# Substitutions in a nanobody against a bacterial peptidyl-prolyl cis-trans isomerase

The starting design was a nanobody modelled against a bacterial peptidyl-prolyl cis-trans isomerase, with CDR3 lying among the target's aromatic residues and CDR1 and CDR2 meeting the surface nearby.

Target sequence: MTQLNTGPTDDQQITDPGAIDDDASSEFTETTSGLKYRVLRKGDGAMPAASDSVEVHYKGWLEDGSIFDSSYRRGETISFPLSGVIPGWTEGMQLVGQGGMIELQIPSDLGYGPRGMPPVIPGGATLQFLVELFDVK

Starting design: EVQLVESGGGVVQPGGSLRLSCAASGSTLTRYSMYWYRQAAGIERELIATILTDLRVLYVDSVKGRFTISRDNSENTMYLQMNSLRAEDTGLYYCAAGNLARRWSPHYWGQGTLVTVSS

Backbone model:
Amino acid sequence: MTQLNTGPTDDQQITDPGAIDDDASSEFTETTSGLKYRVLRKGDGAMPAASDSVEVHYKGWLEDGSIFDSSYRRGETISFPLSGVIPGWTEGMQLVGQGGMIELQIPSDLGYGPRGMPPVIPGGATLQFLVELFDVK
Amino acid sequence: EVQLVESGGGVVQPGGSLRLSCAASGSTLTRYSMYWYRQAAGIERELIATILTDLRVLYVDSVKGRFTISRDNSENTMYLQMNSLRAEDTGLYYCAAGNLARRWSPHYWGQGTLVTVSS
């Protein structure tokens, strides 16, 4: 059995992402915007619209595996309005239902652009995110 | 949600030291990546130091070895220790906080504290 994983972990992580579906595809799908995603766990609840807020656990990392942020370090979910997040999140979170888990590869055009946010996010960086969707509001 | 208040700015001679504080209220600072920015007259704000949620710290080259960012969770306060200050360090210093999924991160900002390195 080929096992997908839920991305990198670190010693600050105090809770773990939940289970991946047994039949989740290891291949990414690319949308017309250039966003790449794969659904690691289908939800059976509502799918967000761009005007909604989402309550999530998430972590983000760079291509070298360096985690730049993680709600798993605190053991608490966080809510974001999809109108107030980077474009890759706005599109990506509409591709998973409540209760689900999605992995996003966000090209820089949908993230922090050629400028980045150094020294944390290099210019032109592709951002990797794992997001568990708990609630849509 | 989180409010940030800087303090500790002032006038100092070249080669001197200052310690800036960023007190957080309304939320625990451990929920956020935290940042120090500075803004000299006529220049855009510049990110100079970051402490990530796992306590890793990152600095721009112009302050490496001179500035140290730290955090005291019991006081819900972030610090910037500035040593070997130079005239070009003069400016308004802001603390900021955010999550990198947000557009326009950092999302929360303090009011700024003025540092003047007299020449």
């Amino acid at each position: 059995m080929t096992q997908l994983n839920t991305g990198p972990t670190d010693d600050q992580q105090i809770t773990d992402p939940g289970a991946i579906d047994d039949d989740a595809s290891s291949e990414f799908t690319e949308t017309t915007s250039g966003l790449k995603y794969r659904v690691l766990r289908k939800g059976d609840g509502a799918m967000p619209a761009a005007s909604d807020s989402v309550e999530v656990h998430y972590k983000g990392w760079l291509e070298d595996g360096s985690i730049f942020d993680s709600s798993y370090r605190r053991g608490e979910t966080i809510s974001f309005p999809l109108s107030g997040v980077i474009p890759g999140w706005t599109e990506g979170m509409q591709l998973v239902g409540q209760g689900g888990m999605i992995e996003l590869q966000i090209p820089s055009d949908l993230g922090y652009g050629p400028r980045g946010m150094p020294p944390v996010i290099p210019g032109g960086a592709t951002l990797q995110f794992l997001v568990e969707l708990f609630d849509v509001k | 949600e989180v409010q940030l208040v800087e303090s500790g700015g002032g006038v100092v001679q070249p080669g001197g030291s200052l310690r800036l504080s960023c007190a957080a209220s309304g939320s625990t600072l451990t929920r956020y990546s935290m940042y120090w920015y500075r803004q000299a007259a006529g220049i855009e704000r510049e990110l100079i130091a970051t402490i990530l949620t796992d306590l890793r710290v990152l600095y721009v080259d112009s302050v490496k070895g001179r500035f140290t960012i730290s955090r005291d969770n019991s006081e819900n306060t972030m610090y910037l220790q500035m040593n070997s200050l130079r005239a070009e360090d003069t400016g308004l210093y802001y603390c900021a906080a955010g999550n990198l999924a947000r557009r326009w991160s950092p999302h929360y900002w303090g009011q700024g504290t003025l540092v003047t390195v007299s020449s």

Numbering is sequential along each chain. CDR3 reached a pocket lined by target Tyr58, Phe68, Phe80, Trp89 and Tyr112. Binder Tyr35, Leu47, Thr50 and Leu58 covered the target loop bearing Met117, Pro119 and Val120, while binder Arg31 and Asp54 formed salt bridges with target Glu76 and Arg73, respectively. All structures were computed, and every effect on binding was judged from the modelled interface rather than measured.

## 1. L58N

L58N was predicted to bind worse than the starting design. Binder Leu58 in CDR2 had rested against target Pro119 and Val120, whereas asparagine reached only Pro119. A polar amide probably suited this nonpolar patch less well, even though binder Leu52 picked up a contact with Val120.

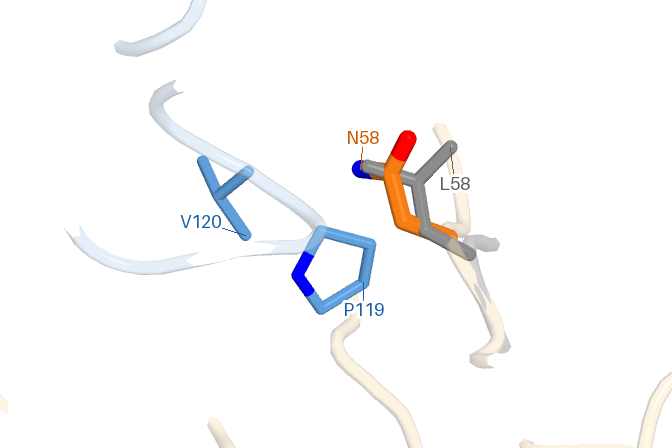
L58N beside target Pro119 and Val120, with the old side chain gray, the new one orange and target residues blue. Dashes in these pictures mark polar contacts in a single prediction; the text counts only contacts that most of the models share.

## 2. R103I

With R103I, predicted binding was far worse. Binder Arg103 in CDR3 had lain against target Val85 and hydrogen-bonded to the backbone of Gly84 and Val85. The mutant could not be placed reliably, perhaps because branched, nonpolar isoleucine lacks arginine's reach and side-chain hydrogen-bond donors.

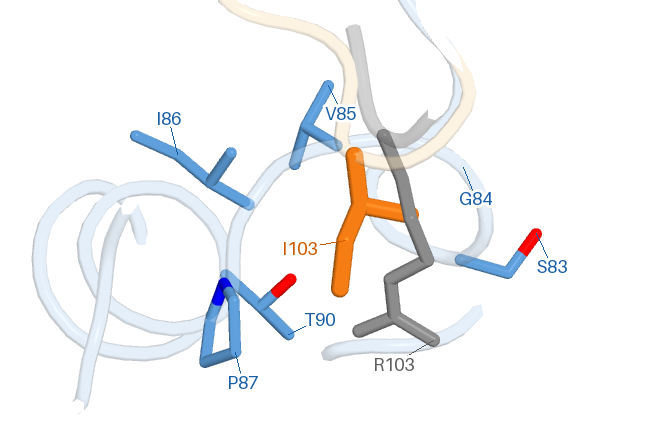
R103I with target Ser83 to Pro87 and Thr90.

## 3. T30Y/L58Y

The T30Y/L58Y mutant was predicted to bind far worse and had no dependable pose. Binder Thr30 in CDR1 had only grazed target Arg74, while Leu58 had covered target Pro119 and Val120. Either tyrosine may have been too bulky, but their effects could not be separated.

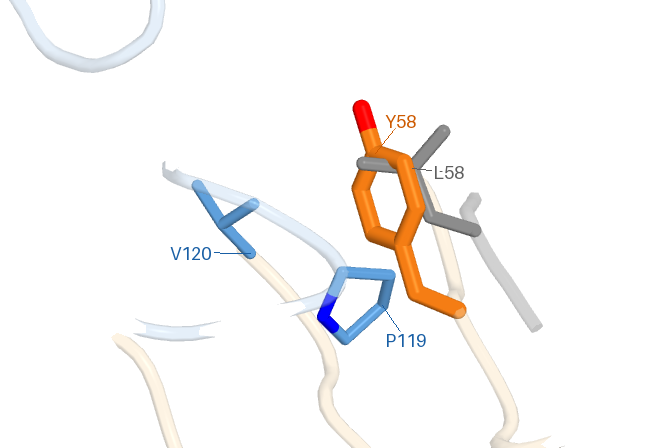
L58Y beside target Pro119 and Val120.

## 4. S105Q

S105Q made predicted binding far worse. Binder Ser105 in CDR3 had scarcely met target Tyr112 and Met117. Glutamine pressed against both, and the backbone of binder Leu100 gained a hydrogen bond to target Asp69. These added contacts did not explain the decline.

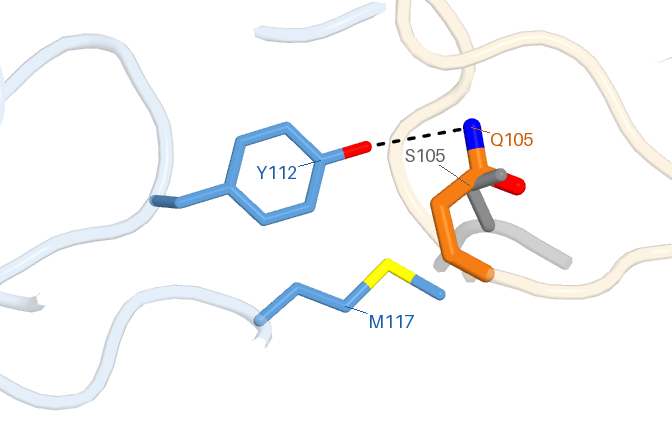
S105Q next to target Tyr112 and Met117.

## 5. L100Y

L100Y was predicted to bind far worse. Binder Leu100 in CDR3 had contacted target Phe68 and Met117, and tyrosine extended to Asp69, Val120 and Ile121 as well. However, binder Tyr35 lost target Met117, and binder Arg102 lost its hydrogen bond to target Gly84. The larger side chain may have unsettled its neighbours.

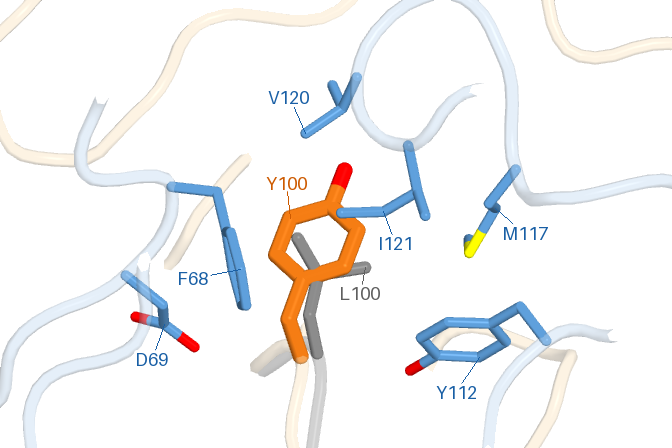
L100Y among target Phe68, Asp69, Tyr112, Met117, Val120 and Ile121.

## 6. Y35N

Far worse binding was predicted for Y35N. The ring of binder Tyr35 in CDR1 had leaned on target Met117, a generally favorable pairing of aromatic and sulfur-containing side chains. Asparagine was probably too short and polar to replace it, although no reliable pose was available to show this.

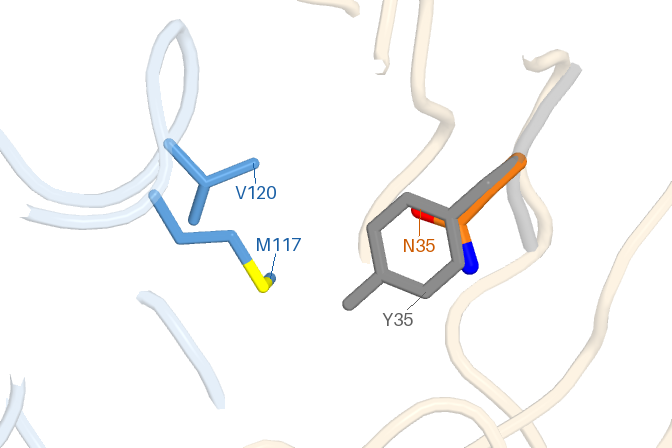
Y35N near target Met117 and Val120.

## 7. R103S

R103S was predicted to bind far worse, and its placement was uncertain. Small, polar serine thus failed to replace binder Arg103, as isoleucine had. This suggested that the target loop around Gly84 and Val85 favored arginine's combination of length and hydrogen bonding.

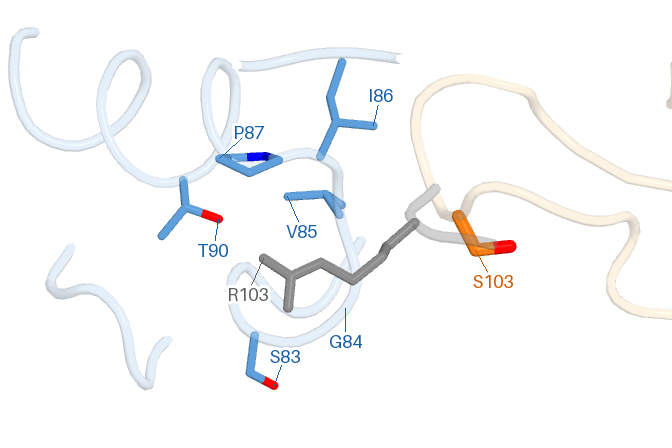
R103S with target Ser83 to Pro87 and Thr90.

## 8. R31K/R102L

Together, R31K/R102L gave worse predicted binding. Binder Lys31 kept the salt bridge to target Glu76 but lost target Arg74. Binder Leu102 stayed on target Phe80 but gave up arginine's contact with Pro81 and hydrogen bond to Gly84. Neighbouring CDR3 hydrogen bonds to target Val85 and Ile86 also disappeared. Neither substitution could be blamed alone.

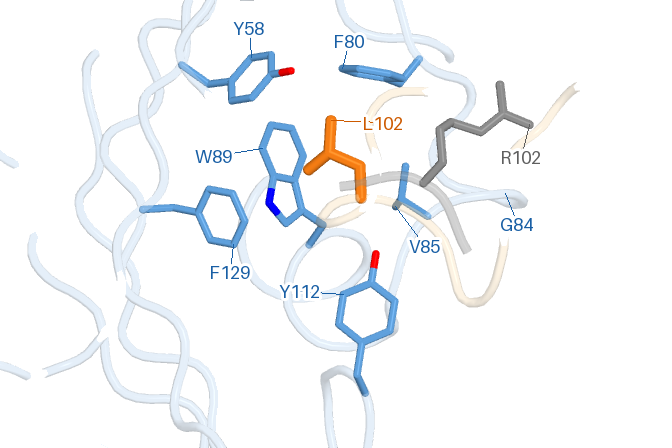
R102L with target residues including Phe80, Gly84, Val85 and Tyr112.

## 9. R102Q/S105M

R102Q/S105M was predicted to bind worse. Like leucine, glutamine at binder position 102 retained target Phe80 and Tyr112 but lost Pro81 and Gly84. Binder Met105 settled against target Tyr112 and Met117. The lost arginine contacts, the added bulk at 105 or both may have been responsible.

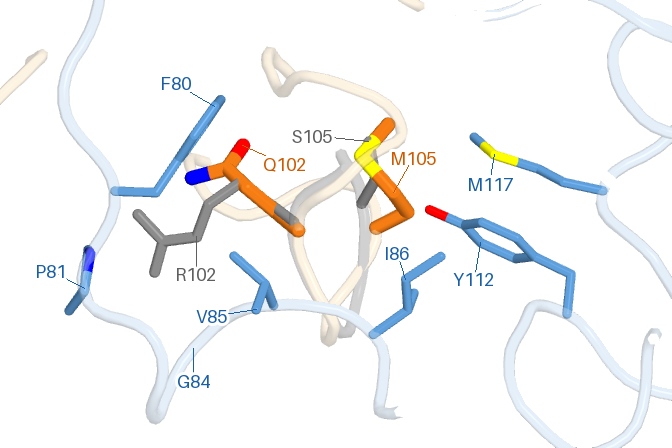
R102Q/S105M with target residues including Phe80, Pro81, Gly84, Tyr112 and Met117.

## 10. R102N

Predicted binding was worse with R102N. Binder Asn102 traded target Pro81 and Gly84 for Trp89 and a backbone hydrogen bond with Ile86. Meanwhile, binder Arg103 lost its hold on target Gly84 and Val85. Arginine at 102 therefore seemed to help align CDR3 along this target loop.

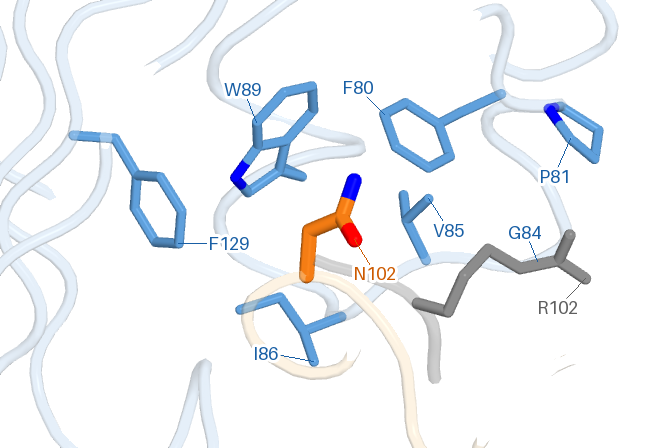
R102N with target residues including Phe80, Pro81, Gly84, Ile86 and Trp89.

## 11. N99L/R103S

N99L/R103S was predicted to bind far worse, with no trustworthy pose. Binder Asn99 had touched target Phe80 and hydrogen-bonded to Tyr58 and Asp69, bonds that a leucine side chain cannot make. Because R103S alone had already caused a large decline, the cost of N99L remained unknown.

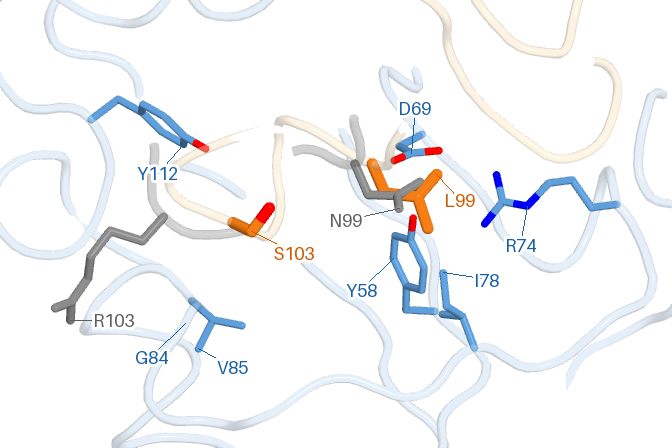
N99L/R103S with target residues including Tyr58, Asp69, Gly84 and Val85.

## 12. T53S

T53S left predicted binding about the same. Binder Thr53 in CDR2 had hydrogen-bonded to target Arg73, while serine bonded to Asp69 and Arg74 instead. The retained hydroxyl apparently found comparable partners on this polar surface. The starting design remained the current lead.

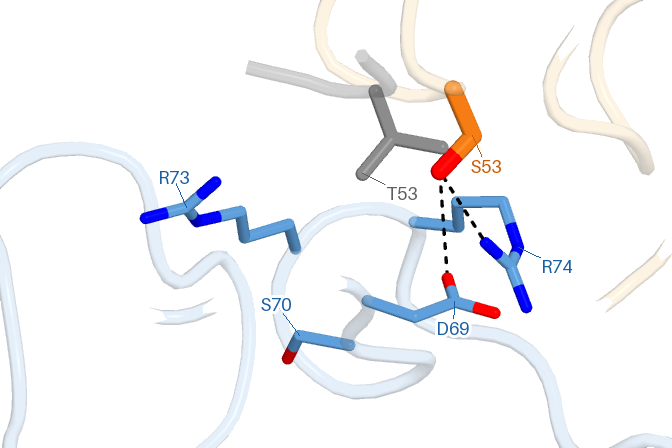
T53S beside target Asp69, Ser70, Arg73 and Arg74.

## 13. P106S

P106S was predicted to bind better and became the current lead. Binder Pro106 in CDR3 had touched target Met117, whereas serine lay against Gly84. Binder Arg103 gained contacts with target Gly84 and Ile86 and a hydrogen bond to the Ser83 backbone, although binder Arg102 lost target Pro81 and Gly84. Removing proline's rigid ring may have let CDR3 settle closer to this loop.

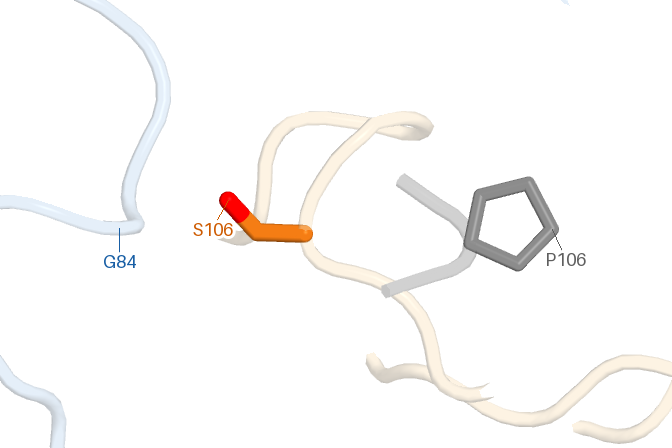
P106S beside target Gly84, with the old binder laid onto the new pose.

## 14. R31S/R56T

R31S/R56T was predicted to bind about as well as the current lead and was not kept. Binder Arg31 by now only brushed target Ile78, and serine was similarly peripheral. Threonine at binder position 56 lost a hydrogen bond to the target Ile67 backbone but also removed a positive charge near target Arg73, effects that may have cancelled.

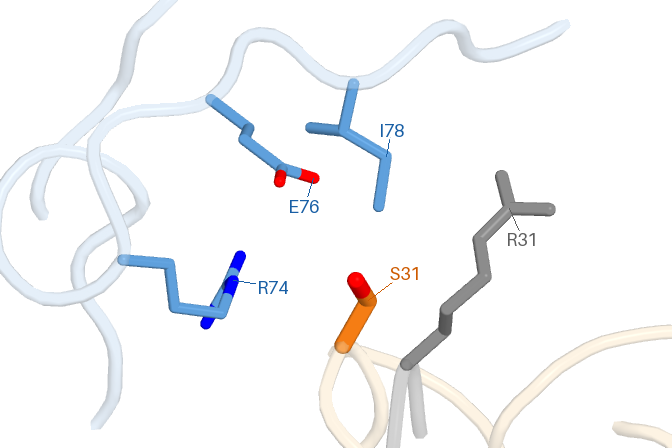
R31S near target Arg74, Glu76 and Ile78.

## 15. L100M

For L100M, the prediction was worse binding. Methionine kept leucine's contacts with target Phe68 and Met117 and added packing against Asp69, Tyr112, Val120 and Ile121. As with tyrosine, broader contact did not help, possibly because compact leucine fitted this part of the pocket more comfortably.

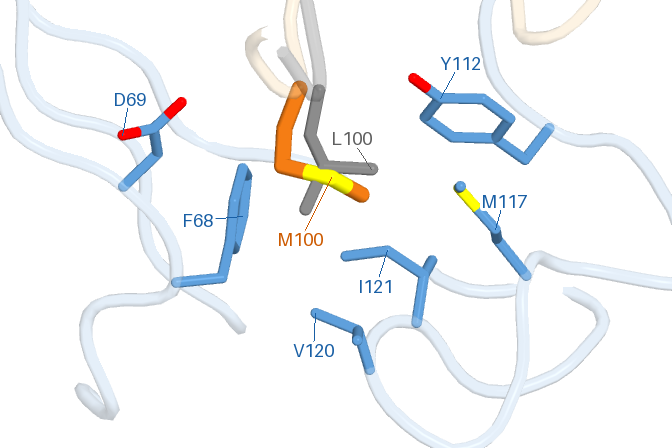
L100M among target Phe68, Asp69, Tyr112, Met117, Val120 and Ile121.

## 16. W104E

Better binding was predicted for W104E, which joined P106S in the current lead. Binder Trp104 in CDR3 had made only glancing contact with target Tyr112 and Met117, while glutamate rested against Met117. Exchanging a large, little-used ring for an acid near the target loop carrying Arg115 may have helped.

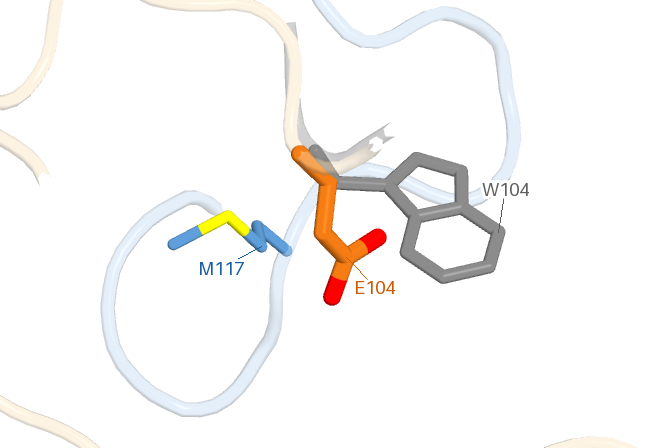
W104E beside target Met117.

## 17. S33T

With S33T, predicted binding was essentially unchanged, and the substitution was not retained. Both side chains at this CDR1 position hardly reached target Asp69, so the extra methyl group probably mattered little. Elsewhere, binder Val60 and Ala101 gained target Pro119 and Phe129, respectively, while binder Leu100 lost target Met117.

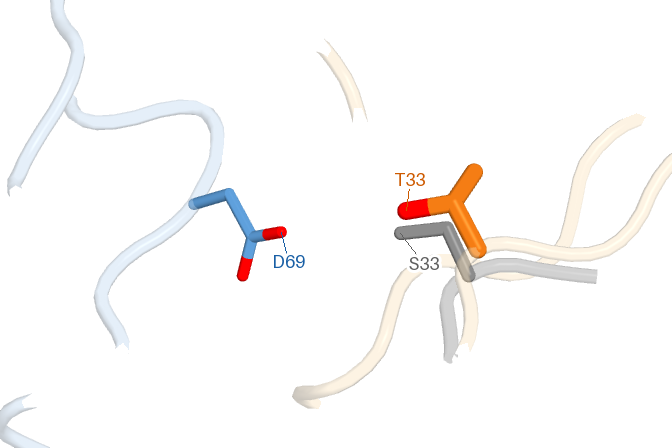
S33T near target Asp69.

## 18. V57T/A101P

V57T/A101P was predicted to bind better, and both substitutions were kept. Binder position 57 in CDR2 had no consistent target contact before or after. In CDR3, Pro101 preserved alanine's contacts with target Phe80 and Trp89 and its backbone bond with Ile86. It added packing against target Val85, Ile86 and Phe129 and a backbone hydrogen bond to Tyr112. Proline plausibly filled the nonpolar pocket more fully, but neither substitution was tested alone.

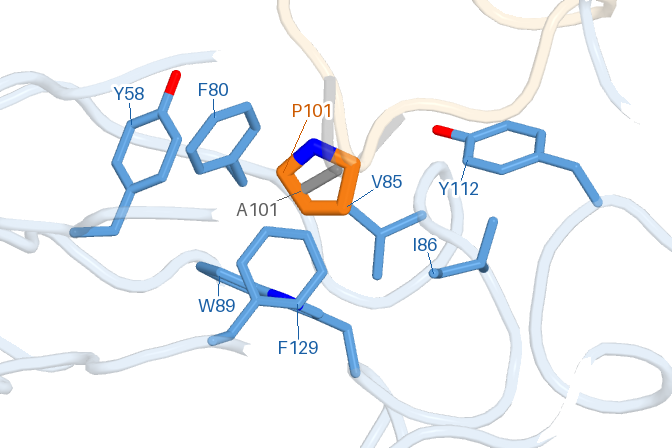
A101P among target Tyr58, Phe80, Val85, Ile86, Trp89, Tyr112 and Phe129.

## The final design and what the target favored

The best design overall carried V57T/A101P/W104E/P106S. It was predicted to bind far better than the start, with a confidently modelled interface.

Final design: EVQLVESGGGVVQPGGSLRLSCAASGSTLTRYSMYWYRQAAGIERELIATILTDLRTLYVDSVKGRFTISRDNSENTMYLQMNSLRAEDTGLYYCAAGNLPRRESSHYWGQGTLVTVSS

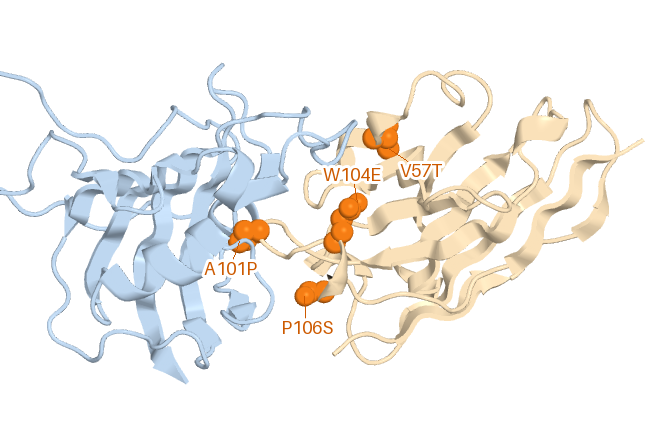
The whole final complex, with the target pale blue, the binder pale orange and side chains that differ from the start as orange spheres.

The predictions favored an interface centred on CDR3, with compact nonpolar side chains in the aromatic pocket: leucine at binder position 100 and proline at 101, the latter tested only alongside Thr57. They favored arginine at 102, against target Phe80, and especially at 103, bonded to the target backbone from Ser83 to Val85. Glutamate suited binder position 104 and serine 106. In the final model, these formed a salt bridge with target Arg115 and a hydrogen bond to target Gly84, respectively. Outside CDR3, the binder's aromatic Tyr35 and aliphatic Leu58 were preferred over asparagine against the target's nonpolar Met117 to Val120 loop.

Binder positions 31, 33, 53 and 56 tolerated small hydroxyl-bearing side chains without predicted gain. The predictions argued against replacing either CDR3 arginine, putting short polar amides on the nonpolar loop, or enlarging binder Leu100 or Ser105, even when the larger residue touched more of the target.